Scientist: The target is a Retrotransposon Copia-like N-terminal domain-containing protein from Pentapetalae, with this sequence: MLTNTMASSAPVPTNLHSHASSVPLLNGTNFSEWRENVEFTLGVLDLDLALTSEKPPELNDKSTKEDKELHKLWEKSNRLSLMFMRMTISANIKSSLLQRN

The starting minibinder is: SPEIERDLDEIERELEETLDLIDEFDRRFPGASPEAIQQRDDIVDLLGVVAAAIAEIRASDDDAQRAILVEVAKWLIKHLKRFARNLVN

Predicted structure:
Amino acid sequence: MLTNTMASSAPVPTNLHSHASSVPLLNGTNFSEWRENVEFTLGVLDLDLALTSEKPPELNDKSTKEDKELHKLWEKSNRLSLMFMRMTISANIKSSLLQRN
Amino acid sequence: SPEIERDLDEIERELEETLDLIDEFDRRFPGASPEAIQQRDDIVDLLGVVAAAIAEIRASDDDAQRAILVEVAKWLIKHLKRFARNLVN
Repeated sequence: MLTNTMASSAPVPTNLHSHASSVPLLNGTNFSEWRENVEFTLGVLDLDLALTSEKPPELNDKSTKEDKELHKLWEKSNRLSLMFMRMTISANIKSSLLQRN
Repeated sequence: SPEIERDLDEIERELEETLDLIDEFDRRFPGASPEAIQQRDDIVDLLGVVAAAIAEIRASDDDAQRAILVEVAKWLIKHLKRFARNLVN
């Protein structure tokens, strides 16, 4: 029922939190591995465009279909990658700090 | 370590600049969309993590932990500043 009525601004898939929870805990020896895992996961989800490229130029009356599709893809990547980073980093860094003691 | 202290000063400057961008967003866009407000709130939440990392780096006497937290904070603030710039542009 709800999936049929949510036709426009589709929300983040409900499994984004589970992807964030699957990132290994950050500790004092694993930042490079941890960062690669975060960046790999975003790449697999097709959410890394906004991390690796600047915001596309503002659309105008000369914009092509491809320009509009890129802008749409970039905006989705920007919104969802930020949300993913918030979920992943807050949980992992708080756990690492508490485990220090 | 002098290198860690220099990196820490840079991270703090970047944090302050990013907070200034958030203040700019709040002033310029009081009627921002729910999506933009959510992005703003996510950036602010992660800025809190950077601030906590700075505090832990200053408090720790474990040089290996300090070096890791510096690298985490540098990586994170770089992306947060870019997200904040995108928000106001």

Colleague: Every structure and binding outcome here is a computed prediction, with no assay behind it.

Scientist: What does Leu76→Thr, in the binder's third helix, do to affinity?

Colleague: It is predicted to leave it about the same. The smaller, more polar threonine still touches the target's Ile89, although binder Leu46 loses contact with target Met85. The starting design remains the template, the best so far, on which the next variant is built.

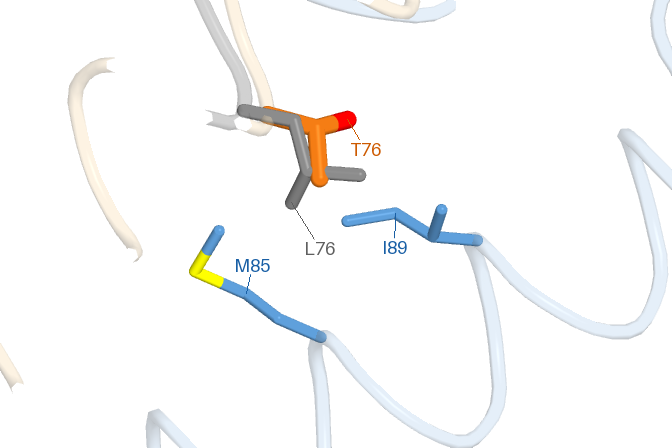
Leu76→Thr near target Met85 and Ile89, with the old side chain gray, the new one orange and target residues blue. Each close-up shows one of several predicted models, with close polar atoms joined by dashes; the description keeps to bonds found in a majority of the models.

Scientist: What is the expected outcome of Gln65→His, in the same helix?

Colleague: Predicted binding improves. Glutamine has no lasting target contact, whereas histidine rests against the target's Arg100, and binder Glu56 gains contact with target Leu98. The ring may give the target's C-terminal end a surface to settle on, outweighing some hydrophobic contacts lost elsewhere. His65 joins the template.

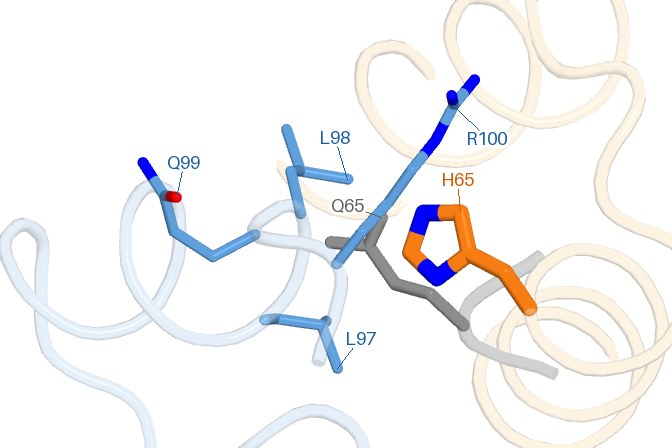
Gln65→His with target Leu97, Leu98, Gln99 and Arg100.

Scientist: Does the loop mutation Ser60→Glu strengthen or weaken predicted binding?

Colleague: Neither, by the predictions. Serine's hydrogen bond to the target's Arg100 becomes a salt bridge, but binder Glu56 loses its own bridge to that arginine. One pairing seems simply to replace another, and Ser60 stays.

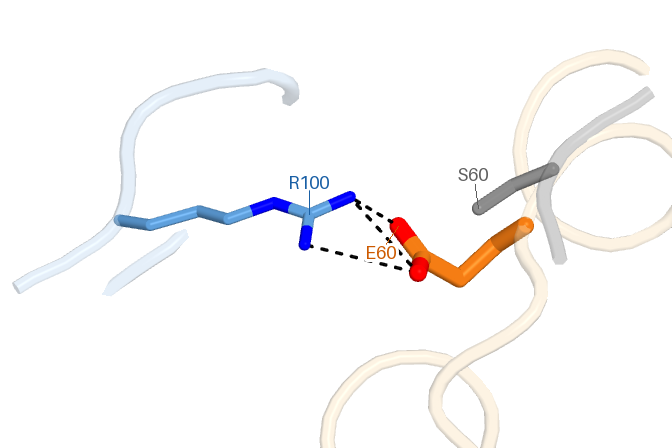
Ser60→Glu with target Arg100.

Scientist: How does His65→Ala affect affinity?

Colleague: It reduces predicted affinity. Alanine is too short to reach the target's Arg100, and binder Glu56 loses target Leu98. This supports the idea that the ring itself contributes, so the template keeps histidine.

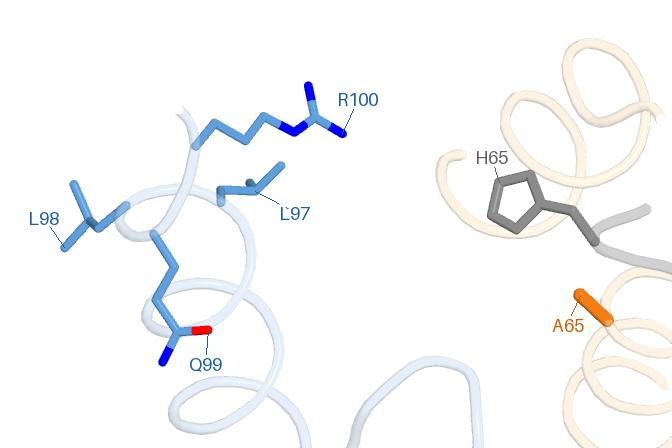
His65→Ala with target Leu97, Leu98, Gln99 and Arg100.

Scientist: What should I expect from Ser60→Asn?

Colleague: The variant is expected to bind better than the template. Asparagine keeps the hydrogen bond to the target's Arg100, and new contacts appear elsewhere. Binder Asp62 forms a salt bridge with Arg100, binder Arg85 forms one with target Glu54, and His65 hydrogen-bonds to the backbone of target Leu97. The benefit may therefore be indirect. Asn60 is carried forward.

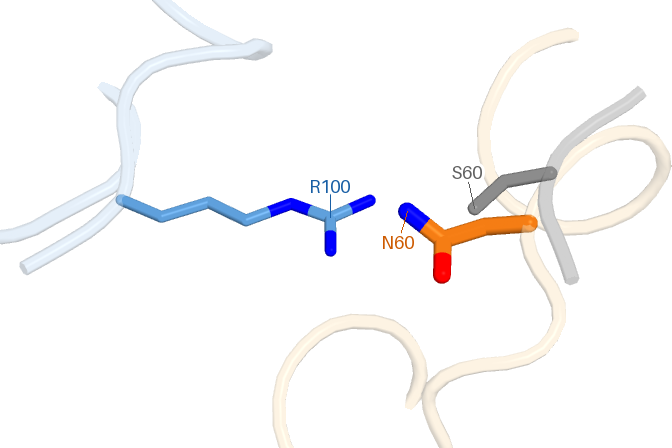
Ser60→Asn with target Arg100.

Scientist: Is predicted binding better or worse with Glu12→Val, in the first helix?

Colleague: It looks about equal in the model. Neither residue makes a sustained contact with the target, which probably explains why removing the charge matters so little. Glu12 stays.

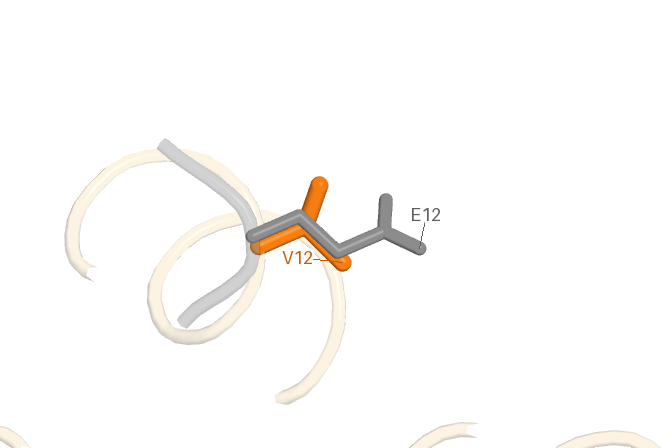
Glu12→Val, with no target residue near enough to draw.

Scientist: What does His65→Arg do to affinity?

Colleague: It is predicted to lower it. Arginine hydrogen-bonds to the backbone of target Leu97, Leu98 and Gln99, but gives up histidine's contact with Arg100. Binder Asn60 and Asp62 lose that residue too. The added positive charge may push Arg100 away, costing more than the new bonds provide. His65 remains.

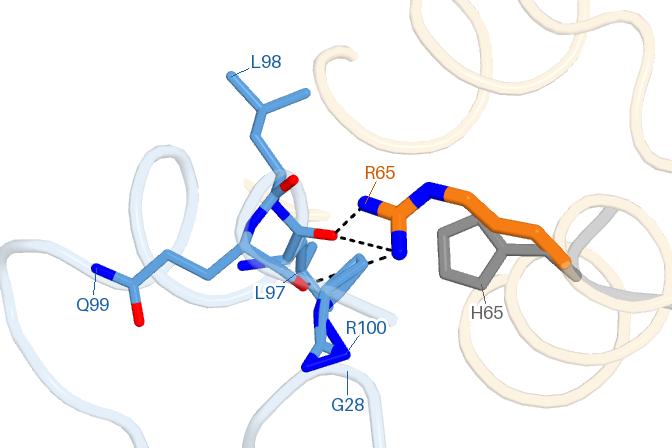
His65→Arg with target Gly28 and Leu97 through Arg100.

Scientist: What is the expected result of Glu71→Val, in the third helix?

Colleague: Computed binding is far weaker. Glutamate lies against the target's Phe31, while valine loses that contact and only grazes target Arg35. The polar links from binder Asn60, Asp62 and His65 also disappear. Valine is more hydrophobic, but its short, branched side chain probably lacks the reach and suits a helix less well. The template keeps Glu71.

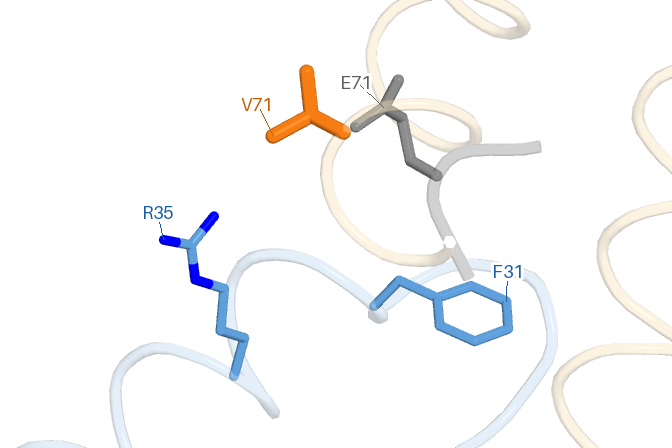
Glu71→Val with target Phe31 and Arg35.

Scientist: Does Phe83→Leu, further along that helix, help or hurt?

Colleague: It hurts predicted binding badly. Phenylalanine covers Asn78, Ser81, Leu82 and Met85 on a target helix. Leucine keeps only Leu82 of these, while picking up target Leu51. That patch seems to need the broad, flat ring, so Phe83 stays.

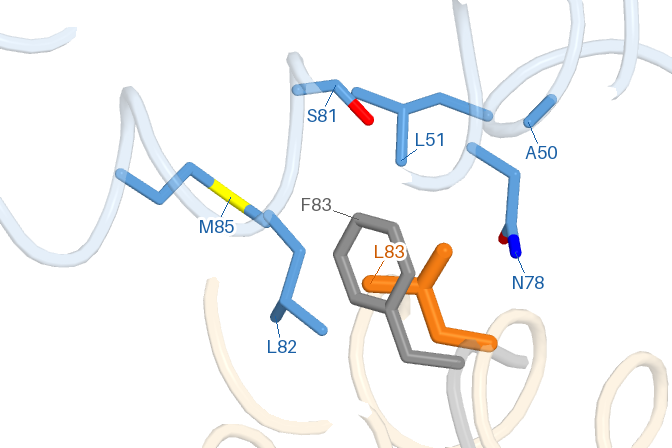
Phe83→Leu with target Leu51, Asn78, Ser81, Leu82 and Met85.

Scientist: How does Val72→Met, also in the third helix, change affinity?

Colleague: It raises predicted affinity. In the template, valine touches only the target's Phe31. Methionine also reaches Leu26 and Leu97, and binder Leu69 gains contact with target Gly28. The long, flexible side chain probably fills this hydrophobic space better, enough to offset binder Asn60, Asp62 and His65 all losing target Arg100. Met72 enters the template.

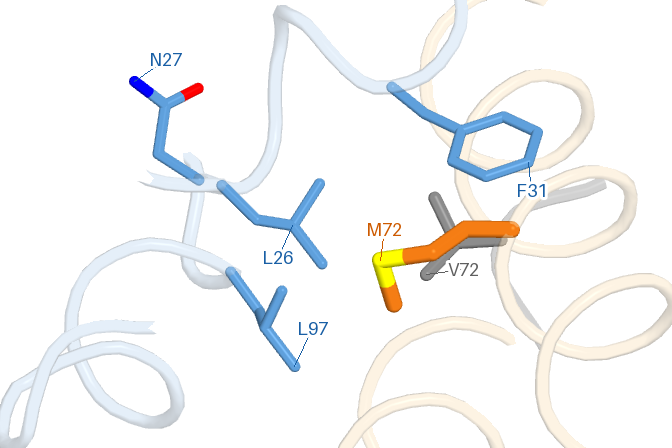
Val72→Met with target Leu26, Asn27, Phe31 and Leu97.

Scientist: What is the outlook for Met72→Tyr?

Colleague: The variant is predicted to bind much more weakly than the template. Tyrosine keeps methionine's partners and adds the target's Trp34. However, binder Ala52, His65 and Leu69 lose their respective contacts with target Lys94, Leu97 and Gly28. The rigid ring may be too bulky, wedging the neighboring surfaces apart. Met72 is retained.

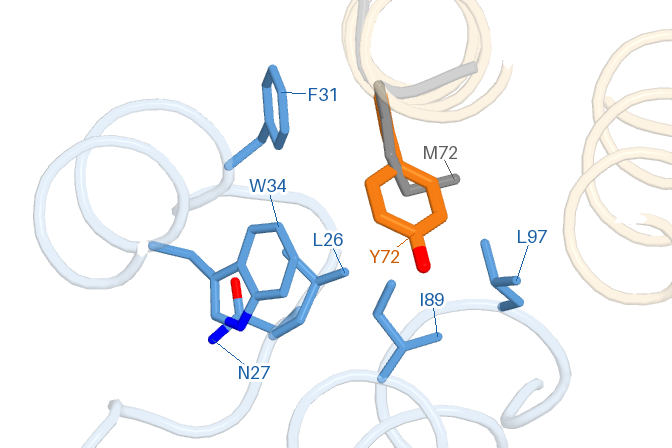
Met72→Tyr with target Leu26, Phe31, Trp34 and Leu97.

Scientist: Is Leu46→Met, in the second helix, better or worse?

Colleague: Neither; modelled binding is about equal. Leucine touches the target's Ile89, and methionine extends to Met85 and Arg86 as well. The contacts don't explain why that brings no gain. Leu46 stays.

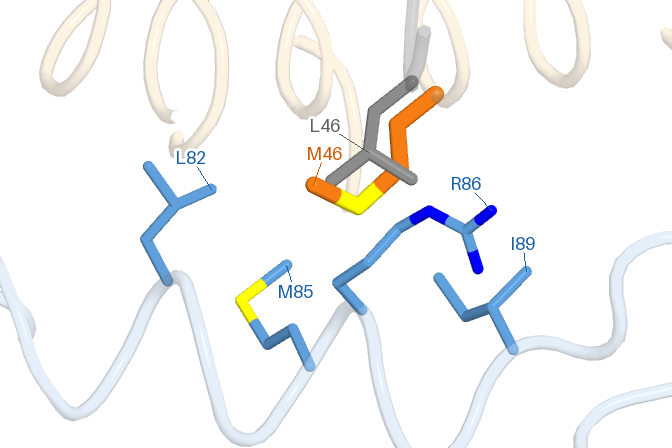
Leu46→Met with target Met85, Arg86 and Ile89.

Scientist: What does Asp42→Ser, a turn earlier, do to affinity?

Colleague: It leaves predicted affinity essentially unchanged. Serine still touches the target's Leu82 but loses aspartate's salt bridge to Arg86. Exposed charge pairs often add little because water competes for both partners, which may apply here. The template keeps Asp42.

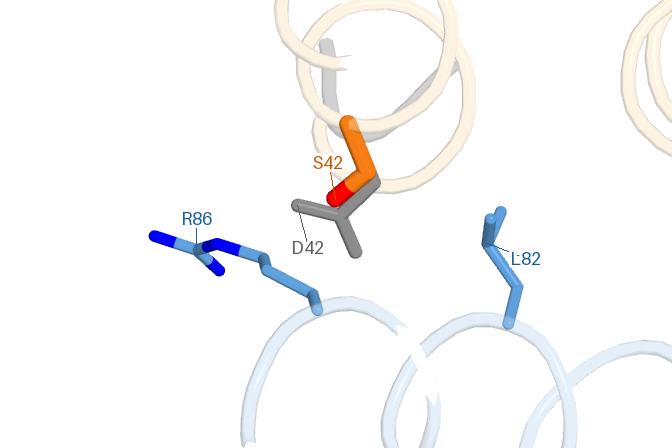
Asp42→Ser with target Leu82 and Arg86.

Scientist: What is expected of its neighbor, Ile43→Val?

Colleague: Predicted binding is comparable to the template's. Isoleucine rests on the target's Leu82, which the shorter valine hardly reaches. Binder Gln39, Asp42 and Phe83 also touch that leucine, perhaps making this contact dispensable. Ile43 remains.

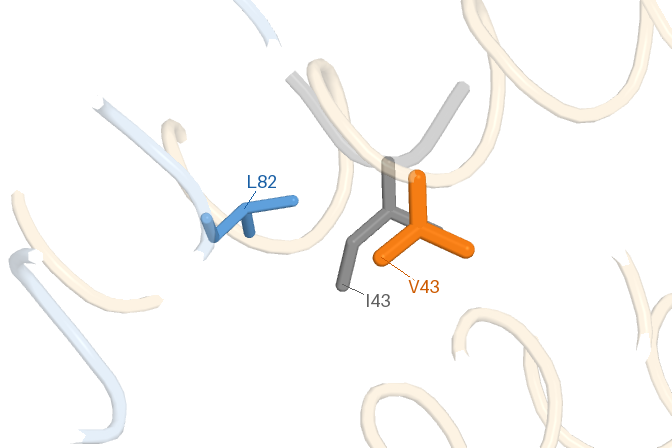
Ile43→Val with target Leu82.

Scientist: Does Glu35→Val, earlier in the second helix, strengthen or weaken binding?

Colleague: Neither, as modelled. Glutamate lies along the target's Arg79 and forms a salt bridge with it, whereas valine just brushes it. The bridge appears to add little, and the template is unchanged.

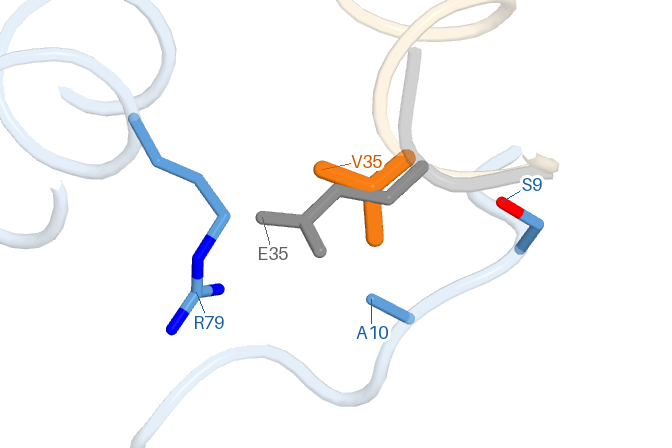
Glu35→Val with target Ser9, Ala10 and Arg79.

Scientist: And what does Glu35→Lys do to affinity?

Colleague: Predicted affinity holds about level, even though the salt bridge gives way to a positive charge near the target's Arg79. Both side chains are flexible, and water may screen the repulsion. Glu35 stays.

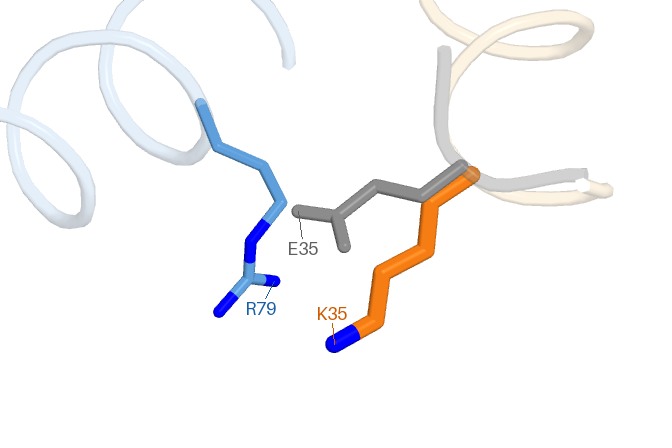
Glu35→Lys with target Arg79.

Scientist: Which design comes out best overall?

Colleague: The one carrying Gln65→His, Ser60→Asn and Val72→Met. It is predicted to bind far better than the start, with a confidently modelled interface. Its sequence is: SPEIERDLDEIERELEETLDLIDEFDRRFPGASPEAIQQRDDIVDLLGVVAAAIAEIRANDDDAHRAILVEMAKWLIKHLKRFARNLVN

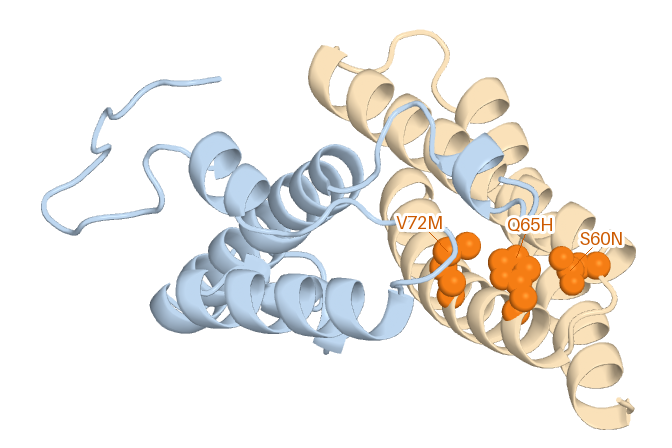
The final complex, with the target pale blue, the binder pale orange and side chains that differ from the start as orange spheres.

Scientist: So what does this target want from a binder?

Colleague: The predictions favor close hydrophobic fit along the binder's third helix. That means an aromatic ring at 83 against target Leu82 and Met85, flexible methionine at 72 among target Leu26, Phe31 and Leu97, and glutamate's reach at 71 toward Phe31. Binder Trp75 lies across target Phe31, Trp34 and Met85 and hydrogen-bonds to Glu39, though no variant tests it.

Near the target's C-terminal end, they favor histidine at binder position 65, which bonds to the Leu97 backbone. Neutral, polar asparagine is preferred at 60, although its bond to target Arg100 is absent from the final model.

Binder positions 12, 35, 42, 43, 46 and 76 tolerate the single mutations tried, and the salt bridges from 35 and 42 each look dispensable. The predictions argue against alanine or arginine at 65, and most strongly against valine at 71, tyrosine at 72 and leucine at 83.